# Nanobody design against a tail assembly chaperone

The site on this tail assembly chaperone poses a mixed chemical problem. Its helices carry hydrophobic side chains alongside acidic ones, and an adjoining loop presents glycines and lysines. A binder has to cover the nonpolar surface while leaving the charged and polar groups either paired or in water.

Target sequence: MKEITKKIEYKGNEYKLVFNLNVMEEIQNKYGTVARWGEITDGGKKNEPNIKALRFGITCMINEGIEIDNDEKGTDIPLLTEKQVGRIISELGIEEVAEQMQSAVVDSTKSSEKNS

Starting nanobody (VHH) sequence: QVQLVESGGGLVQAGDSLRLSCAASGRTSSLGAMAWFRQAPGKEREFVAAILQLFGTTYYADSVRGRFTISKDNAKNTVNLRMNSLKSEDTAIYYCAARRPLQGYDIEKPENYNYWGQGTQVTVSS

Modelled complex:
């Protein structure tokens, strides 16, 4: 059961961070693999942390949450642009938002993970 | 705060295998990467292996590539280092380290890690 939903809260709005197949496909389309996206977002070996990659992933996750809520509730709340998400990250702090994003991704993949 | 505790060190013969474990406790959901470093007497602490929290990408020092394997168990909040084909030059204190997301450019540099264990001794006799 996938009951855990990570969220970020900004100016009275609550944004769910959803990491599912739709989000994975968007990331794959832009970065090739989700593993590559994770590597460049973190900084990895000889990579600098990539703020654009972080923002893109968070934008995808927030917007999937909005789309799911719209479908379930019959609403039409608009999606966020990457620049809007960038402002949210700037206000809340990049480390805090990155931590929430990472927790959401890890929790979403936990039940399918095999011990390596 | 995150605490790291290593285990599994000991005295072994050249050619043997050994498995180190690192148990993480505290706010472990905030960790972006975990790594192993080692320090031999009279030498600087050197990178051994690292693993990213997101999707488990692994990195290895050239001196251990093909012999050592890093892995993680998210359910137990542990990171393991399986060391095969041990050599006398692998003798060192092995340290577990962890860093928060976006903490640095080079996963191989110890200054880019926020949390460190106390170390466990590995001695490989020939």
């Amino acid at each position: 059961m996938k009951e855990i939903t990570k969220k970020i809260e900004y100016k009275g709005n609550e944004y769910k961070l959803v990491f599912n197949l739709n989000v994975m496909e968007e990331i794959q389309n832009k970065y090739g693999t989700v593993a590559r996206w994770g590597e460049i977002t973190d900084g990895g070996k000889k990579n600098e942390p990539n703020i654009k990659a972080l923002r893109f992933g968070i934008t995808c996750m927030i917007n999937e949450g909005i789309e799911i809520d719209n479908d379930e509730k019959g609403t039409d709340i608009p999606l966020l642009t990457e620049k809007q998400v960038g402002r949210i990250i700037s206000e809340l702090g990049i480390e805090e938002v990155a931590e929430q994003m990472q927790s959401a991704v890890v929790d979403s993949t936990k039940s399918s993970e095999k011990n390596s | 705060q995150v605490q790291l505790v290593e285990s599994g060190g000991g005295l072994v013969q050249a050619g043997d295998s050994l498995r180190l474990s690192c148990a993480a406790s505290g706010r472990t959901s905030s960790l972006g990467a975990m790594a192993w470093f080692r320090q031999a007497p009279g030498k600087e602490r050197e990178f051994v292996a690292a693993i990213l929290q997101l999707f488990g990408t692994t990195y290895y020092a050239d001196s251990v590539r093909g012999r050592f394997t890093i892995s993680k168990d998210n359910a137990k909040n542990t990171v393991n280092l399986r060391m095969n084909s041990l050599k006398s030059e692998d003798t060192a204190i092995y340290y577990c380290a962890a860093r928060r997301p976006l903490q640095g450019y080079d996963i191989e540099k110890p200054e880019n890690y926020n949390y460190w264990g106390q170390g466990t001794q590995v001695t490989v006799s020939s």

Residues are numbered sequentially along each chain, not by an antibody scheme. Every structure and outcome here is a model's prediction, not a laboratory measurement.

In the starting design, CDR1 meets target E99 and Q102. CDR2 spans two helical stretches, with binder F55 against target F19, V34, A35, W37 and V105. CDR3 reaches target I94, A98 and the region from T41 to P49. This design is the first lead, and each variant is built on the current lead and compared with it.

## 1. L52Y

The predicted binding verdict for L52Y in the binder is much worse. In the current lead, this CDR2 leucine rests against target E39 and D42. With tyrosine, the model cannot place the nanobody reliably, so there are no new contacts to compare. The rigid ring may be too bulky for this spot. Leucine stays.

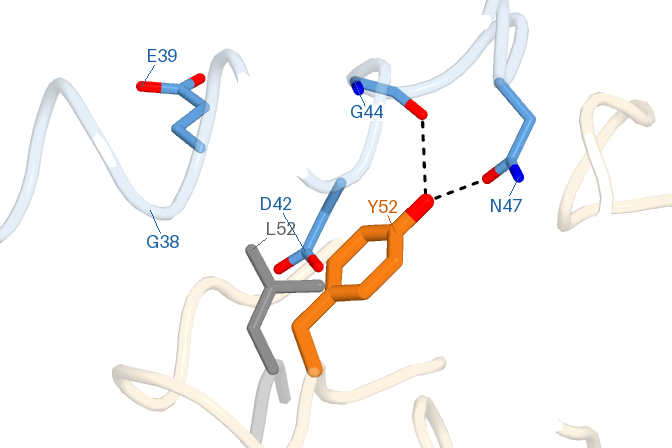
Binder edit L52Y with target G38, E39, D42, G44 and N47, showing the old side chain in gray, the new one in orange and target residues in blue. Each close-up shows one of several predicted models, with close polar atoms joined by dashes; the discussion ignores those that don't recur across predictions.

## 2. L52T/E108Q

Per the model, L52T/E108Q probably impairs recognition of the target. Binder T52 still touches target D42 but no longer reaches E39, and in CDR3, Q108 gives up the salt bridge to target K45. Binder Y59 also loses its hydrogen bond to target E39, although binder T57 now touches that residue. Either the shorter side chain or the missing charge could be responsible, and neither edit is kept.

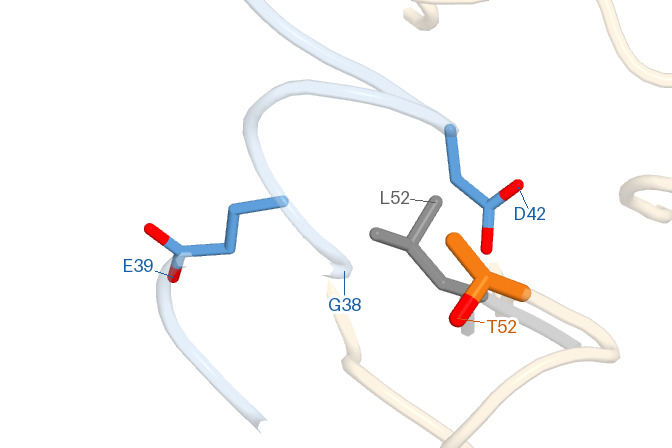
Binder edit L52T with target G38, E39 and D42.

## 3. L52Q/I107L

With L52Q/I107L, predicted binding weakens sharply. In the current lead, binder L52 lies against target E39 and D42, while I107 in CDR3 touches target G44 and shares a backbone hydrogen bond with it. The variant yields no dependable placement, so contacts cannot explain the drop or assign it to one edit. Both are discarded.

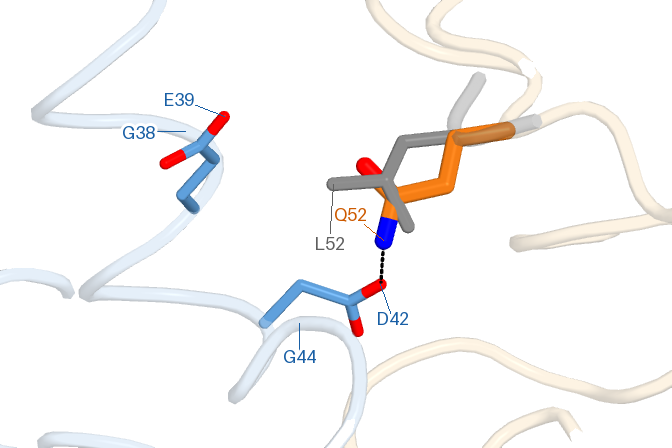
Binder edit L52Q with target G38, E39, D42 and G44.

## 4. Q53R

The Q53R variant is predicted to bind the target better than the current lead. At this CDR2 position, arginine lies against target Q102 and V106, just as glutamine does. The differences appear elsewhere: binder R99 gains a hydrogen bond to the backbone of target D42, and binder L52 and T57 pick up target G43 and E39, respectively, while some packing on the target loop is lost.

Extra positive charge may suit this acid-rich site, but R53 forms no salt bridge that would confirm the idea. Q53R is carried forward.

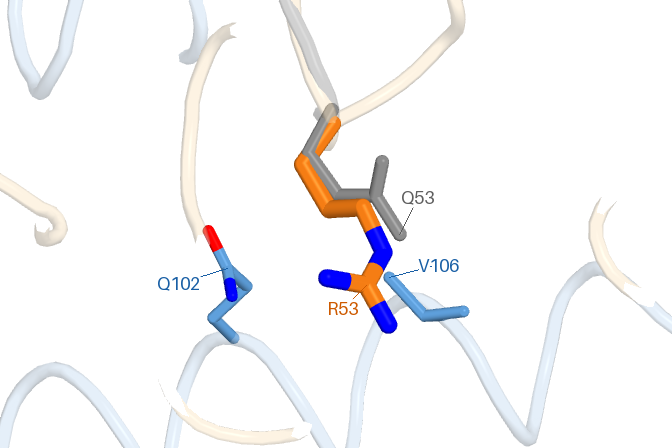
Binder edit Q53R with target Q102 and V106.

## 5. R99N

For R99N in the binder, the computed verdict is weaker binding. The CDR3 arginine donates a hydrogen bond to the backbone of target D42, whereas asparagine makes no lasting contact. At target Q102, a hydrogen bond from binder R53 appears and the one involving binder L31 disappears. Asparagine probably lacks the reach and charge to serve the region around target D42. The edit is dropped.

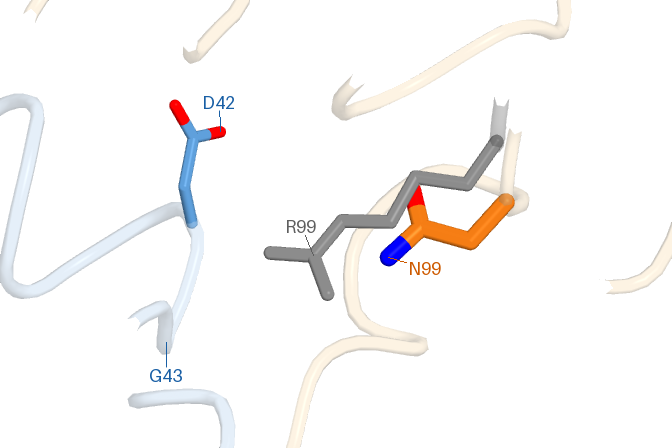
Binder edit R99N with target D42 and G43.

## 6. L31I/R100E

The model suggests that L31I/R100E severely impairs recognition. In CDR1, the backbone hydrogen bond between L31 and target Q102 is lost. In CDR3, R100 forms a salt bridge with target E95, but E100 only grazes target N47, and the nanobody sits in a different pose. Charge repulsion is a plausible cause, though this variant cannot separate the two edits. Neither is kept.

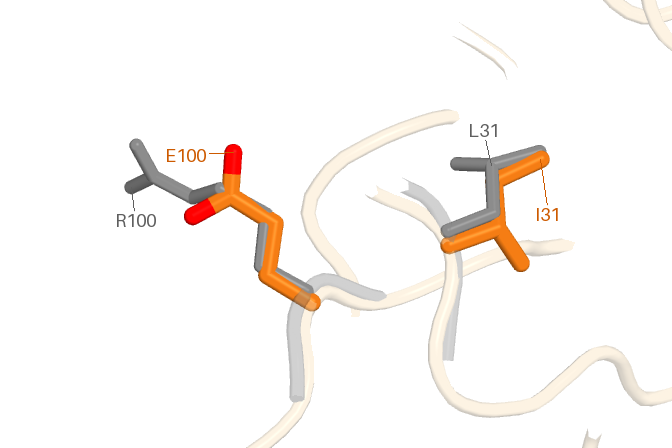
Binder edits L31I/R100E, with the old binder laid onto the new pose and no target residue close enough to draw.

## 7. N112S

With N112S, modelled binding holds about steady. Neither asparagine nor serine at this CDR3 position makes a persistent contact with the target, which probably explains why swapping one small polar side chain for another matters little. The current lead keeps N112.

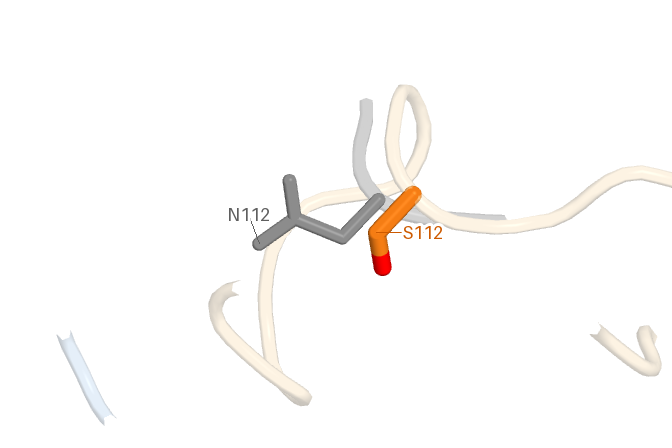
Binder edit N112S, with no target residue close enough to draw.

## 8. S29V

Against this target, the S29V variant is expected to be a worse binder than the current lead. The CDR1 serine brushes target Q102 and S103, and valine adds only a glancing contact with target E99. Meanwhile, binder L52 loses target G43 and binder T57 loses target E39. A branched, nonpolar side chain may be a poor match for these polar neighbours, but such light contacts leave the cause uncertain. Serine stays.

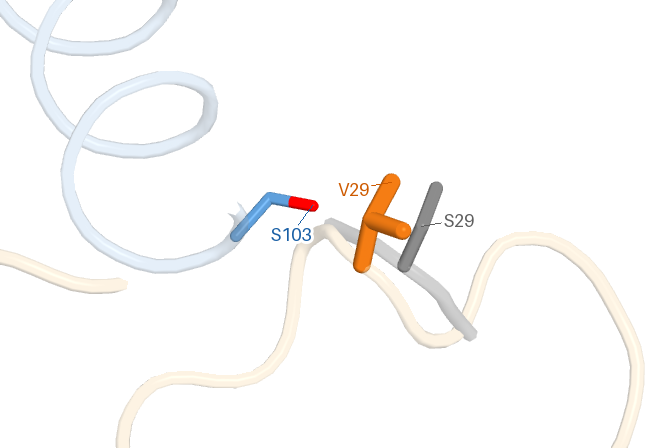
Binder edit S29V with target S103.

## 9. G32R

The verdict on G32R is a large loss of predicted binding. This CDR1 glycine sits just within reach of target D42 and Q102, and with arginine the model finds no reliable arrangement of the complex. A nearby acid evidently does not guarantee a good home for a positive charge. There may be no room for a long side chain, or the loop may need glycine's backbone freedom. The edit is discarded.

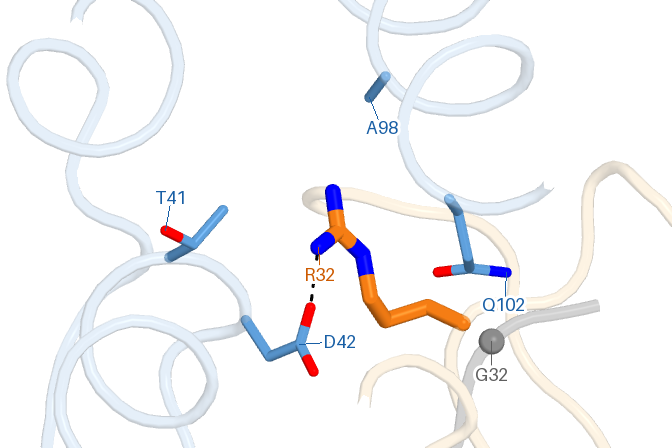
Binder edit G32R with target T41, D42, A98 and Q102.

## 10. P101L

According to the model, P101L probably enhances recognition of the target. The CDR3 proline contacts target E99 and Q102, while leucine contacts A98 and Q102 in a shifted pose. Binder S29 now rests on target E99 and gains a backbone hydrogen bond with Q102, although binder R99 and L102 lose hydrogen bonds to target D42.

Leucine may fit the small nonpolar surface of target A98 better, and removing proline may let the loop settle differently. P101L joins Q53R in the current lead.

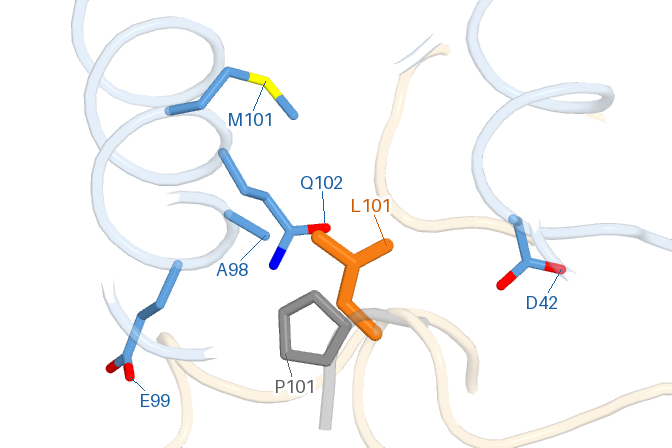
Binder edit P101L with target D42, A98, E99, M101 and Q102.

## 11. R53W

With R53W, computed binding stays roughly level. Tryptophan keeps arginine's contact with target Q102 but not the one with V106. Other changes run both ways: binder L54 gains target W37, for example, while binder R100 loses its salt bridge to target E95.

These changes may offset each other. Since a neutral ring does about as well as arginine, positive charge seems not to be essential at binder position 53. The current lead retains R53.

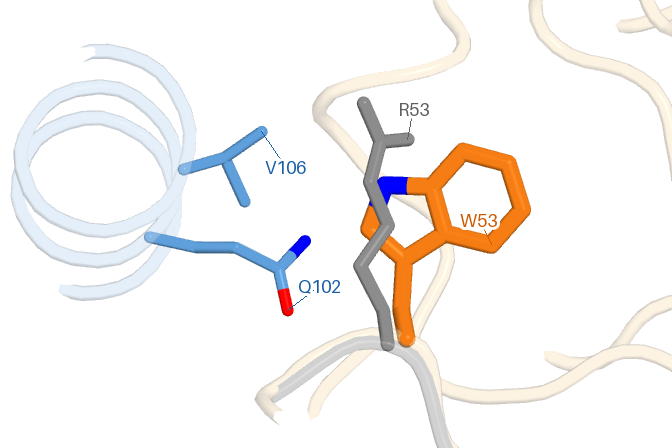
Binder edit R53W with target Q102 and V106.

## 12. L54Y/D106V

The L54Y/D106V variant is modelled as a far worse binder than the current lead. Binder L54 in CDR2 nestles among target G38, Q102 and V105, whereas D106 in CDR3 only skims target K45 and K46. No trustworthy pose emerges for the variant. Tyrosine may crowd the helices, and valine removes a negative charge near the lysines, but the two effects cannot be told apart. Both edits are dropped.

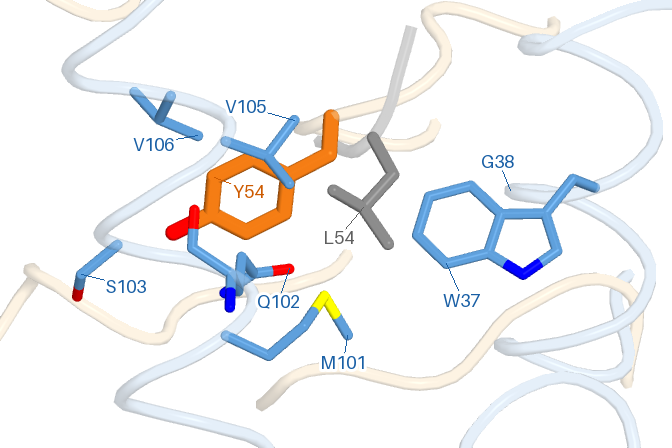
Binder edit L54Y, with the variant laid onto the earlier design's pose beside target W37, G38, M101, Q102, S103, V105 and V106.

## 13. I107W

For I107W, the predicted verdict is that binding worsens. The CDR3 isoleucine lies against target G44 and K45, while tryptophan, despite its size, hardly reaches G44. Binder Y59 also loses packing against target E39 and K45, and binder Y105 against target E48. The broad ring probably sits less well along this target loop, and new contacts with target G38 and T41 seem not to compensate. Isoleucine stays.

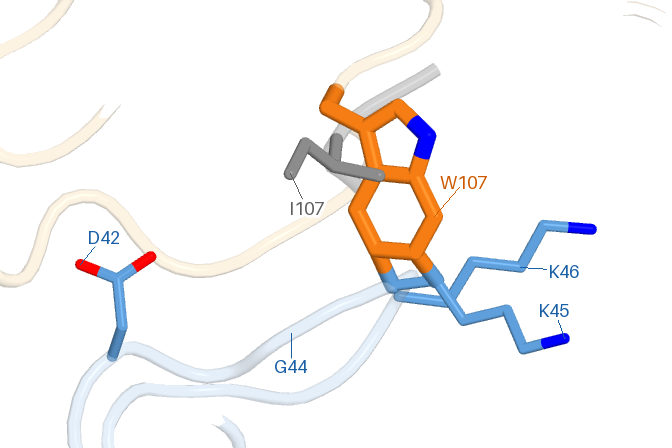
Binder edit I107W with target D42, G44, K45 and K46.

## 14. R99E

Per the model, R99E probably impairs recognition to a large degree. In the current lead, binder R99 forms a salt bridge with target D42. Glutamate instead hydrogen-bonds to target N47, with the nanobody in a different pose. Taken with R99N, this suggests that the position needs a long, positive side chain: a short neutral one is costly, and an acid that would face target D42 is more so. The edit is not kept.

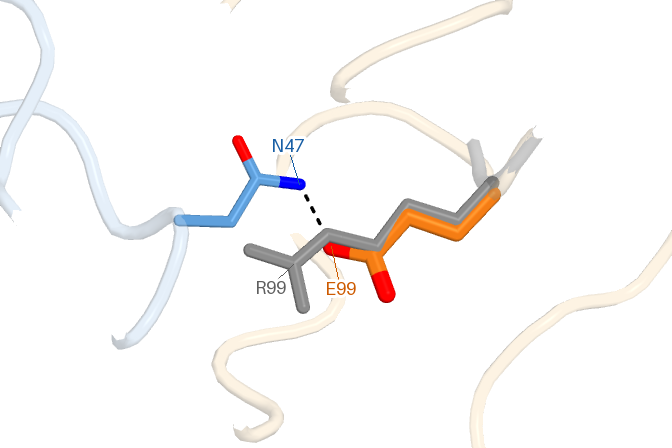
Binder edit R99E with target N47, the old binder laid onto the new pose.

## 15. L52R/N112S

With L52R/N112S, predicted binding improves. Binder R52 preserves leucine's packing against target E39, and adds a salt bridge with D42 and a hydrogen bond to the backbone of G43. Binder R99 gains hydrogen bonds to the backbone of target D42 and G43, though binder S29 loses its bond to target Q102. Binder position 112 still has no stable contact.

Because N112S alone makes little difference on an earlier lead, L52R is the likely source of the gain. Arginine offers a flexible stem for packing and a charged tip for the acid, a combination that tyrosine, threonine and glutamine lack. Both edits are carried forward.

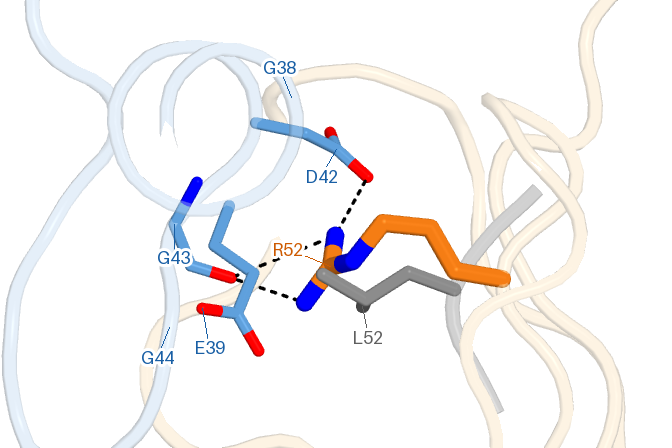
Binder edit L52R with target G38, E39, D42, G43 and G44.

## 16. R100E

The R100E variant is predicted to bind the target far less well than the current lead. The salt bridge from binder R100 to target E95 gives way to two negative charges close together. The pose shifts, and although binder R52 gains hydrogen bonds to the target backbone, CDR1 loses the salt bridge from R27 to target E99 and the hydrogen bond from L31 to target Q102.

Repulsion is the likely cause, and it may also account for the L31I/R100E result, though L31I is untested alone. Arginine stays.

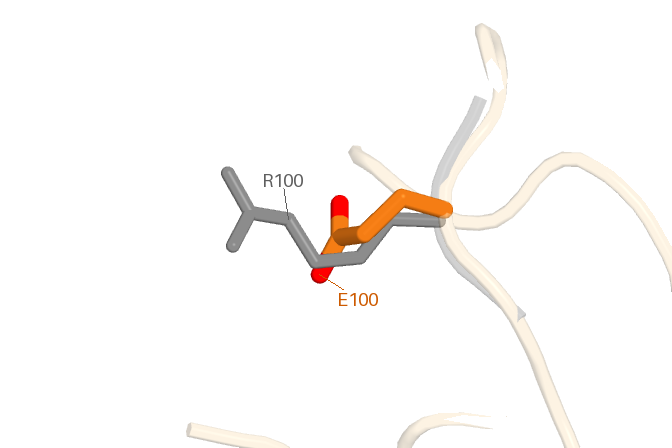
Binder edit R100E, with the old binder laid onto the new pose and no target residue near enough to draw.

## The resulting design

The best design overall is L52R/Q53R/P101L/N112S. Its predicted binding is far better than that of the starting design, and its interface is modelled with confidence.

Final sequence: QVQLVESGGGLVQAGDSLRLSCAASGRTSSLGAMAWFRQAPGKEREFVAAIRRLFGTTYYADSVRGRFTISKDNAKNTVNLRMNSLKSEDTAIYYCAARRLLQGYDIEKPESYNYWGQGTQVTVSS

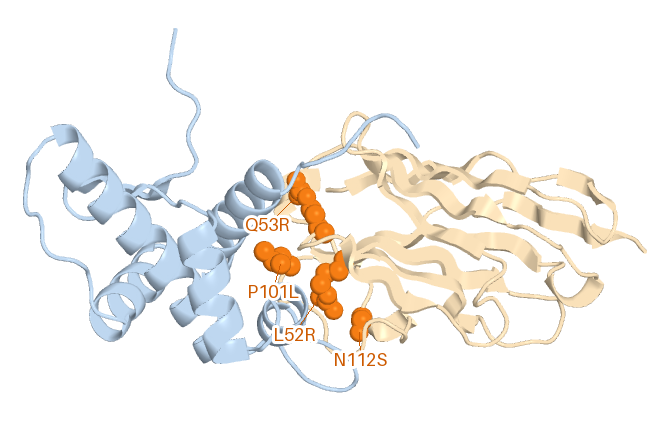
The whole final complex, with the target in pale blue, the binder in pale orange and the side chains that differ from the start as orange spheres.

## What this target wants from a binder

The predictions favor long, positive side chains that can reach the target's acids. Binder R52 and R99 converge on target D42 and the neighbouring backbone, R100 pairs with target E95, and R27 with target E99. At the lysine-bearing loop the charges reverse, with binder E108 meeting target K45.

They also favor hydrophobic cover on the helices. Binder F55, never edited here, occupies the patch around target F19 and W37, L54 lies on target M101 and V105, and L101 and L102 meet target A98. Binder position 53, over target Q102, accepts either arginine or tryptophan.

The clearest things to avoid in the binder are acids at 99 or 100, tyrosine at 52 and arginine at 32. Asparagine at 99, valine at 29 and tryptophan at 107 carry smaller predicted costs. Tyrosine at 54 and the loss of the acids at 106 or 108 are suspect, but appear only alongside other edits.